# Mutations in a nanobody directed at a DUF86 domain-containing protein

Target, a DUF86 domain-containing protein from uncultured Selenomonas sp.: MIISERDAHILQKMTQHCDEIYETLQYFGATKEEFLGNSICHGAACMEFQLVGEGIKLLSRNILGNGPEVPWNRIQEMGDFIGTQYYNADFEKIWDRIHEDIPVLREYCANLLKENNYEIIRVSPIPRK

Starting nanobody (VHH), numbered sequentially rather than by an antibody scheme: QVQLQESGGGLVQAGGSLRLSCAASGRTFSDYAMGWFRQAPGKEREFVATVLWNGSFTVYADFVKGRFTLSRDNAKNMVYLQMNSLKPEDTAVYYCGATDWRGIFTLAEEYDYWGQGTQVTVSS

Predicted starting complex, target first:
């Protein structure tokens, strides 16, 4: 499908935020146990997750409809929960969304950008400890 | 930079198994995200599976989920792709790719280093 420049910019930001989640996990060497117990790790990952969910709200609705395999509502609802009720967050559920849902969304966004000849903007590597 | 060499390809009957290996040399292996791609004649290189630098997180293409297992041994500088329940549609040249950016990457354009490929042929 053809996308607007506005939607392409939103998709680029969303893929960057997806990649920042994984860079955070990689930086901390995060197992599930580390993610659940390390507030710096899950705090950073959750901030990026919330920003992915904000991107969903801004995208043109036909982009969502073109990707029925993407769990848009589940990602957006988790992002909203993070943004409004973070100190009540269930980090085990957030871990599940990161591993089950975010890769599906990231793949869709990256493919759509490629189809429309937009670059995938790479994130800066996080320094290793 | 890293140099990659695939091995383990061959001819197998449908329903059979193969284990592909990717040997890496050069810079620190543990700095790279690693992935497997495949290319059938007349088609673009397509994503198969990718793994984080420490092996803690792996993503698979839908058409291989439940059949293929990707693993990584940083001590040996090896990445392995165990392929089970092979189908004729899996016939392709399989490429190992690496990038020194951190993340999960499913597009071939996101990988900076490639091996020369290993042929997998699945007969019906």
């Amino acid at each position: 499908m053809i996308i607007s420049e506005r939607d392409a910019h939103i998709l680029q930001k969303m893929t960057q935020h997806c990649d920042e989640i994984y860079e955070t996990l990689q930086y901390f060497g995060a197992t599930k146990e580390e993610f659940l117990g390390n507030s710096i790790c899950h705090g950073a990952a959750c901030m990026e997750f919330q920003l992915v969910g904000e991107g969903i709200k801004l995208l043109s609705r036909n982009i969502l409809g073109n990707g029925p395999e993407v769990p848009w509502n589940r990602i957006q609802e988790m992002g909203d929960f993070i943004g409004t009720q973070y100190y009540n967050a269930d980090f085990e559920k957030i871990w599940d969304r990161i591993h089950e849902d975010i890769p599906v969304l990231r793949e869709y966004c990256a493919n759509l950008l490629k189809e429309n000849n937009y670059e995938i903007i790479r994130v800066s590597p996080i320094p290793r400890k | 930079q890293v140099q990659l060499q695939e091995s383990g390809g061959g001819l197998v009957q449908a329903g059979g198994s193969l284990r592909l290996s990717c040997a890496a040399s050069g810079r620190t292996f543990s700095d790279y995200a690693m992935g497997w791609f495949r290319q059938a004649p007349g088609k673009e290189r397509e994503f198969v599976a990718t793994v984080l630098w420490n092996g803690s997180f792996t993503v698979y293409a839908d058409f291989v989920k439940g059949r293929f297992t990707l693993s990584r041994d940083n001590a040996k500088n090896m990445v392995y792709l165990q392929m089970n329940s092979l189908k004729p549609e899996d016939t392709a040249v399989y490429y190992c790719g690496a990038t020194d950016w951190r993340g999960i990457f499913t597009l071939a354009e996101e990988y900076d280093y490639w091996g020369q490929g290993t042929q997998v042929t699945v007969s019906s």

All structures and changes in binding described here are computed predictions, and none has been confirmed by experiment.

## Round 1: R102→K/L107→F

Both mutations lie in CDR3. Binder R102 rests against target E23, Q26 and P125 and makes a backbone hydrogen bond with E23, while binder L107 contacts target A110 and K114. With R102→K/L107→F introduced, the predicted affinity falls, and the starting design remains the current lead.

The variant cannot be placed reliably on the target, so its contacts are unknown. Lysine keeps the charge but lacks arginine's flat guanidinium group, and phenylalanine is bulkier than leucine. Either difference could be responsible.

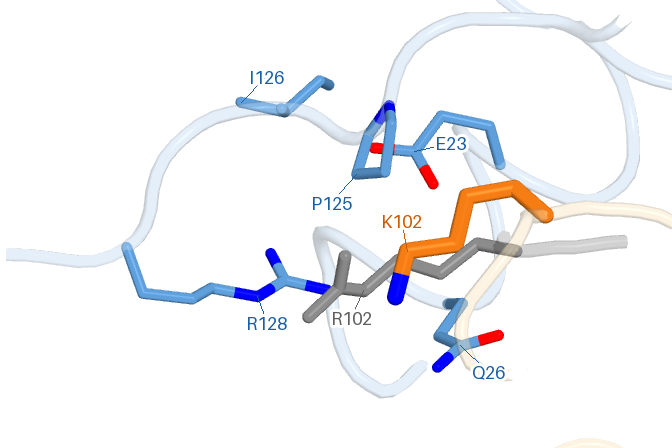
Binder R102→K near target E23, Q26, P125 and R128, with the old side chain in gray, the new one in orange and target residues in blue. In every panel, a dashed line is a polar contact in that particular model; only those that persist from model to model count as bonds in the text.

## Round 2: W101→I/D112→A

In CDR3, W101 lies against target loop residues R122, V123 and P125, and binder D112 forms a salt bridge with the same R122. Following W101→I/D112→A, the modelled complex shows impaired binding, and neither mutation is kept.

No dependable binding orientation emerges. Removing a broad aromatic surface and a negative charge together probably loosens the hold on this loop, although their effects cannot be separated.

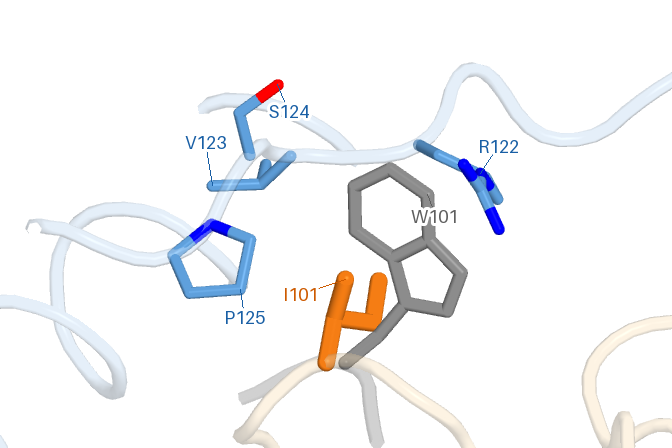
Binder W101→I beside target R122, V123, S124 and P125.

## Round 3: W53→R

W53, in CDR2, contacts target Q26. Following W53→R, the nanobody is predicted to bind more strongly, and this variant becomes the current lead.

R53 retains the Q26 contact, adds a backbone hydrogen bond there, touches target I126 and forms a salt bridge with target E23. Binder L52 also meets Q26, while binder R102 leaves it and gains contacts with target V123 and the S124 backbone. A flexible side chain may fit this polar helix surface more easily than a bulky indole, with the charge pair possibly contributing.

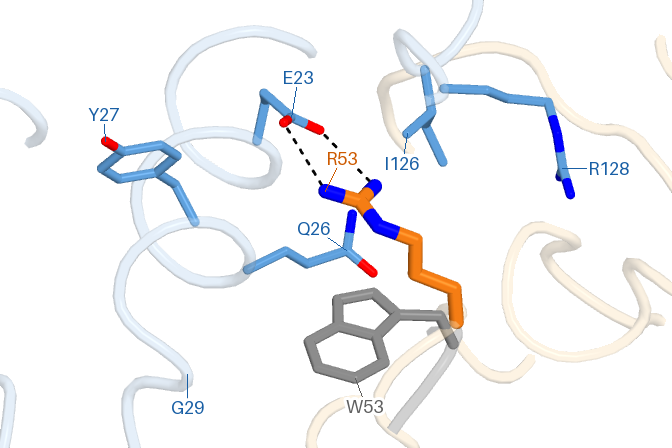
Binder W53→R with target E23, Q26, I126 and R128.

## Round 4: G103→P

G103, in CDR3, only grazes target D19. With G103→P introduced, the computed affinity drops sharply, and the mutation is discarded.

The prediction yields no trustworthy arrangement of the two chains. Because the glycine makes so little contact, the likely cause is in the backbone: proline restricts backbone angles and removes an amide hydrogen, which could distort the surrounding loop.

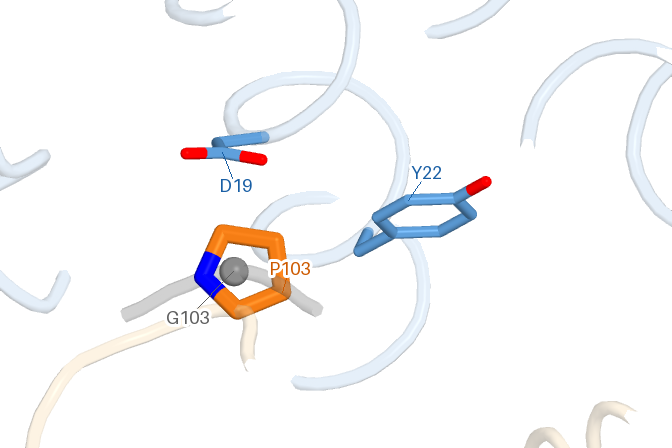
Binder G103→P next to target D19 and Y22.

## Round 5: S30→D/F105→P

S30, in CDR1, has no persistent target contact, and F105, in CDR3, only brushes target R106. Following S30→D/F105→P, the complex shows improved predicted binding, and both mutations enter the current lead.

Neither new residue gains a contact. Elsewhere, binder framework residue E44 forms a salt bridge with target K114, binder D100 forms one with target R122, and binder F57 reaches target Q26. Binder I104 and T106 lose their packing against target P103 and E107, respectively. The benefit appears indirect, perhaps through a stiffer CDR3, but it cannot be assigned to either mutation alone.

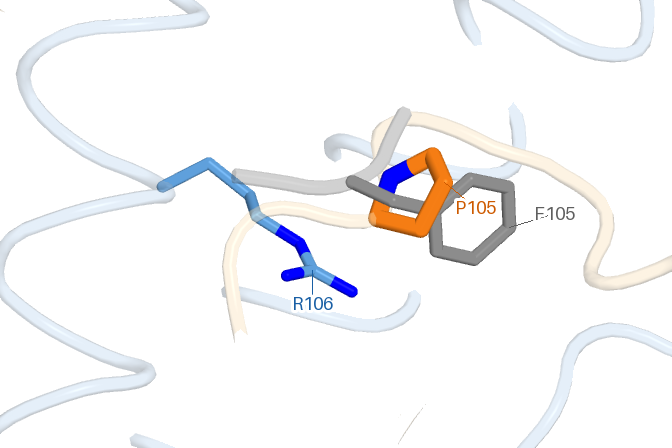
Binder F105→P beside target R106.

## Round 6: F57→Y/D100→E/I104→L

F57, in CDR2, sits against target Y22, L25, Q26 and W95. In CDR3, D100 pairs with target R122, while I104 contacts target Y22 and R106 and makes backbone hydrogen bonds with target D19 and R106. Following the three mutations, the nanobody is expected to bind more weakly, so the current lead stands.

Y57 hydrogen-bonds to the backbone of target A30 and trades target Y22 for H99. E100 has no stable contact. L104 keeps the contacts of isoleucine and adds target P103, while binder T106 loses its hydrogen bond to target R106. The lost salt bridge and the displaced aromatic ring are plausible costs, though neither is tested separately.

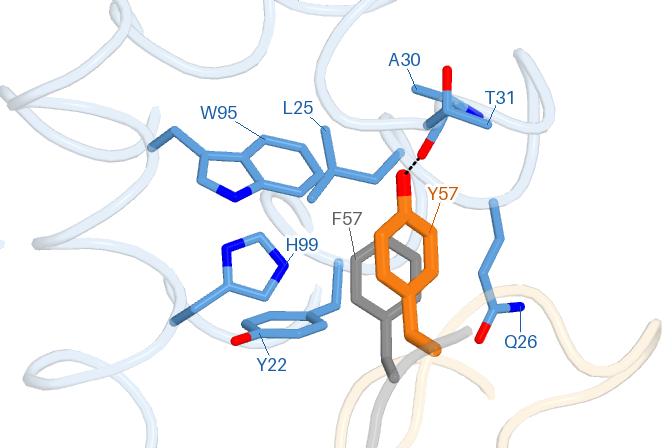
Binder F57→Y among target Y22, L25, Q26, A30, W95 and H99.

## Round 7: L52→I

L52, in CDR2, lies against target Y22 and Q26. With L52→I introduced, the modelled affinity declines, and leucine is retained.

I52 touches Q26 but no longer Y22. Binder F57 shifts from target L25 and Q26 toward target P103, and binder T106 again loses its bond to target R106. A new salt bridge between binder D31 and target R128 does not make up the difference. Branching closer to the backbone probably leaves isoleucine poorly shaped to reach the tyrosine.

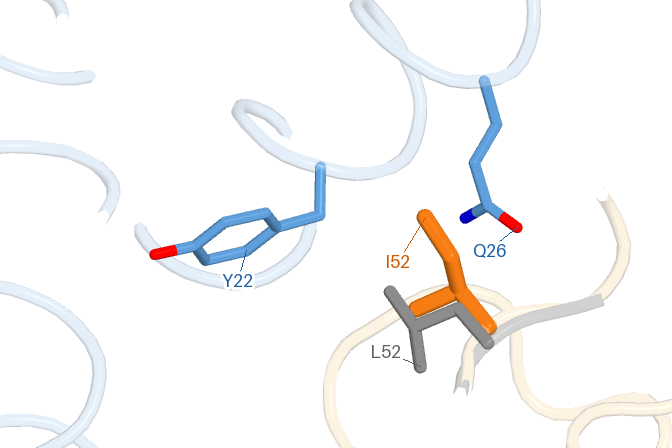
Binder L52→I with target Y22 and Q26.

## Round 8: R53→V/I104→L/D112→G

Binder R53 pairs with target E23 and contacts target Q26. Binder I104 rests on target Y22 and R106, and binder D112 now has only marginal contact with target R122. Following R53→V/I104→L/D112→G, the computed complex shows improved binding, and all three mutations pass into the current lead.

V53 gives up the salt bridge but both touches Q26 and makes a backbone hydrogen bond with it. L104 packs against target Y22 and P103, preserving the backbone bonds with target D19 and R106, and G112 makes no lasting contact. Binder R102 gains backbone hydrogen bonds with target Q26 and V123. A smaller residue at position 53 may let R102 settle more closely, but this round alone cannot apportion the gain.

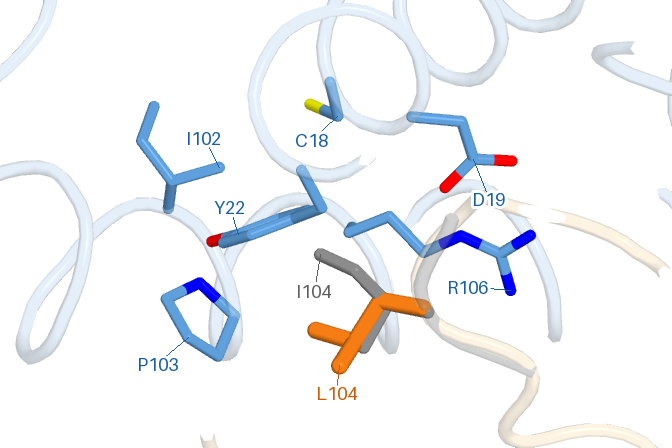
Binder I104→L among target D19, Y22, P103 and R106.

## Round 9: E109→Y

E109, in CDR3, lies along target K114 and forms a salt bridge with it. Following E109→Y, the nanobody is predicted to bind about as strongly as before, and the current lead keeps glutamate.

Y109 instead contacts target I120 and hydrogen-bonds to its backbone. These interactions seem to compensate roughly for the lost charge pair.

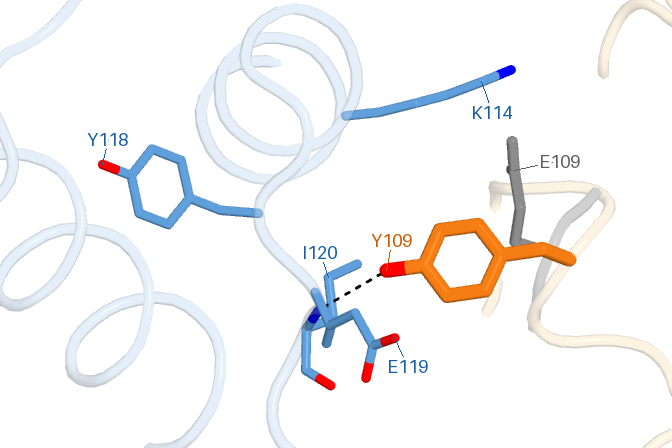
Binder E109→Y near target K114, Y118, E119 and I120.

## Round 10: G103→P

In the current lead, binder G103 lightly touches target D19, Y22 and Q26. With G103→P introduced into this background, the predicted affinity falls steeply, and glycine stays.

The proline contacts target Y22, but binder L52 loses that residue. Binder R102 stops packing against target E23, pairs with target D19 and approaches the like charge of target R106. This rearrangement supports the inference that proline disturbs the placement of its neighbours.

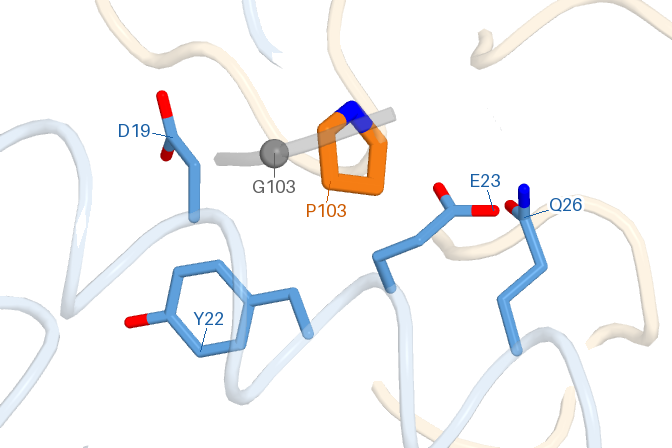
Binder G103→P with target D19, Y22, E23 and Q26.

## Round 11: L107→I/E110→D

In CDR3, L107 contacts target A110, K114 and I120, and E110 forms a salt bridge with target R106 while lying near the like-charged target D19. Following L107→I/E110→D, the modelled complex shows poorer binding, and both mutations are dropped.

D110 preserves the salt bridge and avoids D19, but I107 no longer reaches I120. The pairing of binder E44 with target K114 also disappears, as does the packing of binder V53 against target Q26. Reduced reach at one or both positions may shift the binder unfavorably.

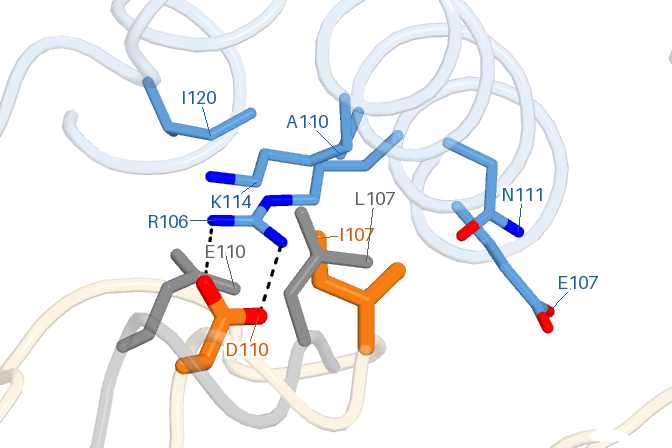
Binder L107→I/E110→D beside target R106, A110, K114 and I120.

## Round 12: V53→R/R102→H/L104→I

Binder V53 contacts target Q26, and binder L104 lies against target Y22 and P103. Binder R102 forms a salt bridge with target E23, touches target P125 and makes backbone hydrogen bonds with target E23, Q26 and V123. Following the three mutations, the nanobody is computed to bind less tightly, and the current lead is unchanged.

H102 still touches E23 and P125 but loses the salt bridge and hydrogen bonds. R53 pairs with E23, though near the positive target R128, and I104 loses P103. Histidine, shorter and mostly neutral, probably cannot replace arginine here, although the two reversions may share the cost.

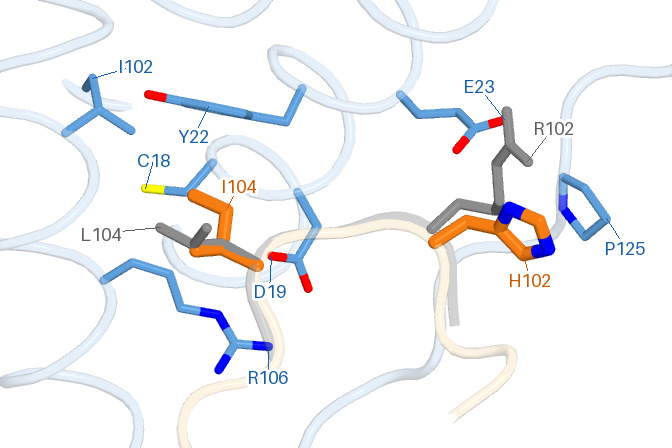
Binder R102→H/L104→I with target D19, Y22, E23, R106 and P125.

## Round 13: R102→H/G103→P

Binder R102 links the target helix at E23 and Q26 to the target loop at V123 and P125, while the adjacent G103 skims that helix. With R102→H/G103→P introduced, the expected affinity decreases, and neither mutation is adopted.

The binder shifts on the target. H102 contacts only target I120, and the proline lies against target D19, Y22 and E23. Binder W101 gains a backbone bond with target V123, but binder L104 loses its bond with D19 and binder L52 loses Y22. The extra contact at proline thus appears to come at the expense of established interactions.

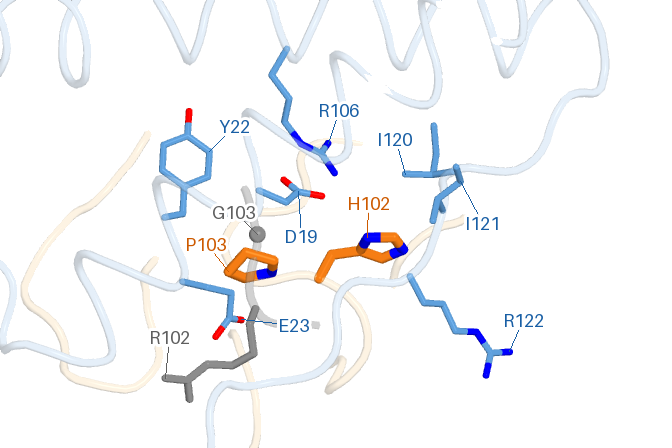
Binder R102→H/G103→P near target D19, Y22, E23 and I120.

## Round 14: V53→R

Binder V53 rests against target Q26 and makes a backbone hydrogen bond with it. Following V53→R, the complex shows weaker predicted binding, so valine remains.

R53 keeps both interactions and adds a salt bridge with target E23. However, binder R102 loses its backbone bond with target V123, and binder E44 loses its pairing with target K114. This single mutation shows that valine is favored over arginine in this background. One explanation is that a large residue here crowds R102, which already pairs with E23.

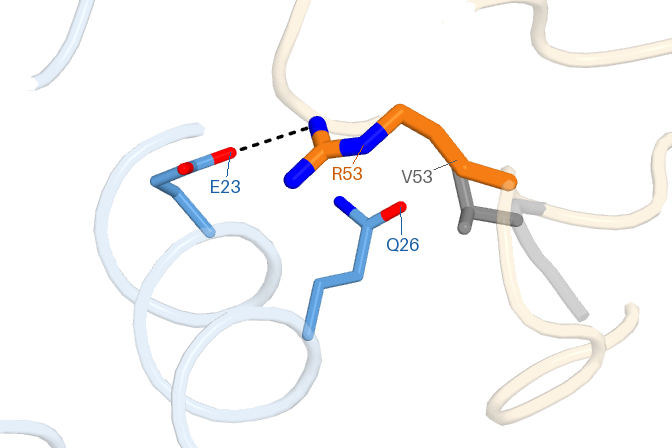
Binder V53→R beside target E23 and Q26.

## Round 15: W101→P/R102→K/L107→K

In CDR3, W101 contacts target I120 and R122, R102 engages target E23, Q26, V123 and P125, and L107 covers target A110, K114 and I120. Following W101→P/R102→K/L107→K, the nanobody is predicted to bind far more weakly, and the variant is set aside.

No reliable bound structure is obtained. Plausible causes include the missing indole and guanidinium groups, a constrained backbone, and a positive charge introduced beside target K114.

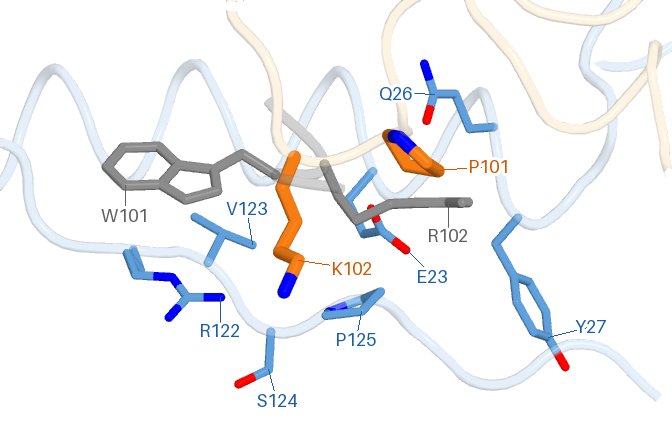
Binder W101→P/R102→K with target E23, Q26, R122, V123 and P125.

## Resulting design

The best design overall comes from round 8 and differs from the start by S30→D/W53→V/I104→L/F105→P/D112→G. Its predicted binding is far better than that of the starting nanobody, and its interface is modelled with moderate confidence.

Sequence: QVQLQESGGGLVQAGGSLRLSCAASGRTFDDYAMGWFRQAPGKEREFVATVLVNGSFTVYADFVKGRFTLSRDNAKNMVYLQMNSLKPEDTAVYYCGATDWRGLPTLAEEYGYWGQGTQVTVSS

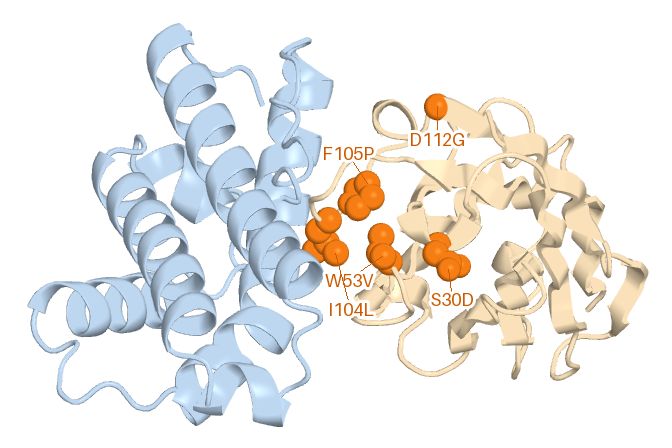
The whole final complex, with the target in pale blue, the binder in pale orange and side chains that differ from the start as orange spheres.

## What the predictions favor against this target

CDR3 carries most of the modelled interface. The predictions favor arginine at binder position 102, joining target E23 and Q26 to the V123–P125 loop, followed by glycine at 103. Hydrophobic binder residues flank this pair: W101 on target I120 and R122, L104 on target Y22 and P103, and L107 on target A110, K114 and I120. Apart from glycine, these preferences rest on contacts and combined mutations.

In CDR2, single mutations favor leucine at 52, which reaches target Y22, and compact valine at 53, against target Q26. Binder F57 adds an aromatic surface against target Y22, H99 and P103. Acidic binder residues complement the target's basic ones, with E44 and E109 meeting K114, D100 meeting R122 and E110 meeting R106, although position 109 also tolerates tyrosine.

The clearest thing to avoid is proline at binder position 103. Every variant with lysine or histidine at 102, or without W101 or L107, is also predicted to bind less well. Conservative substitutions deserve caution, as L52→I shows, and an added salt bridge need not help when neighbouring interactions are lost.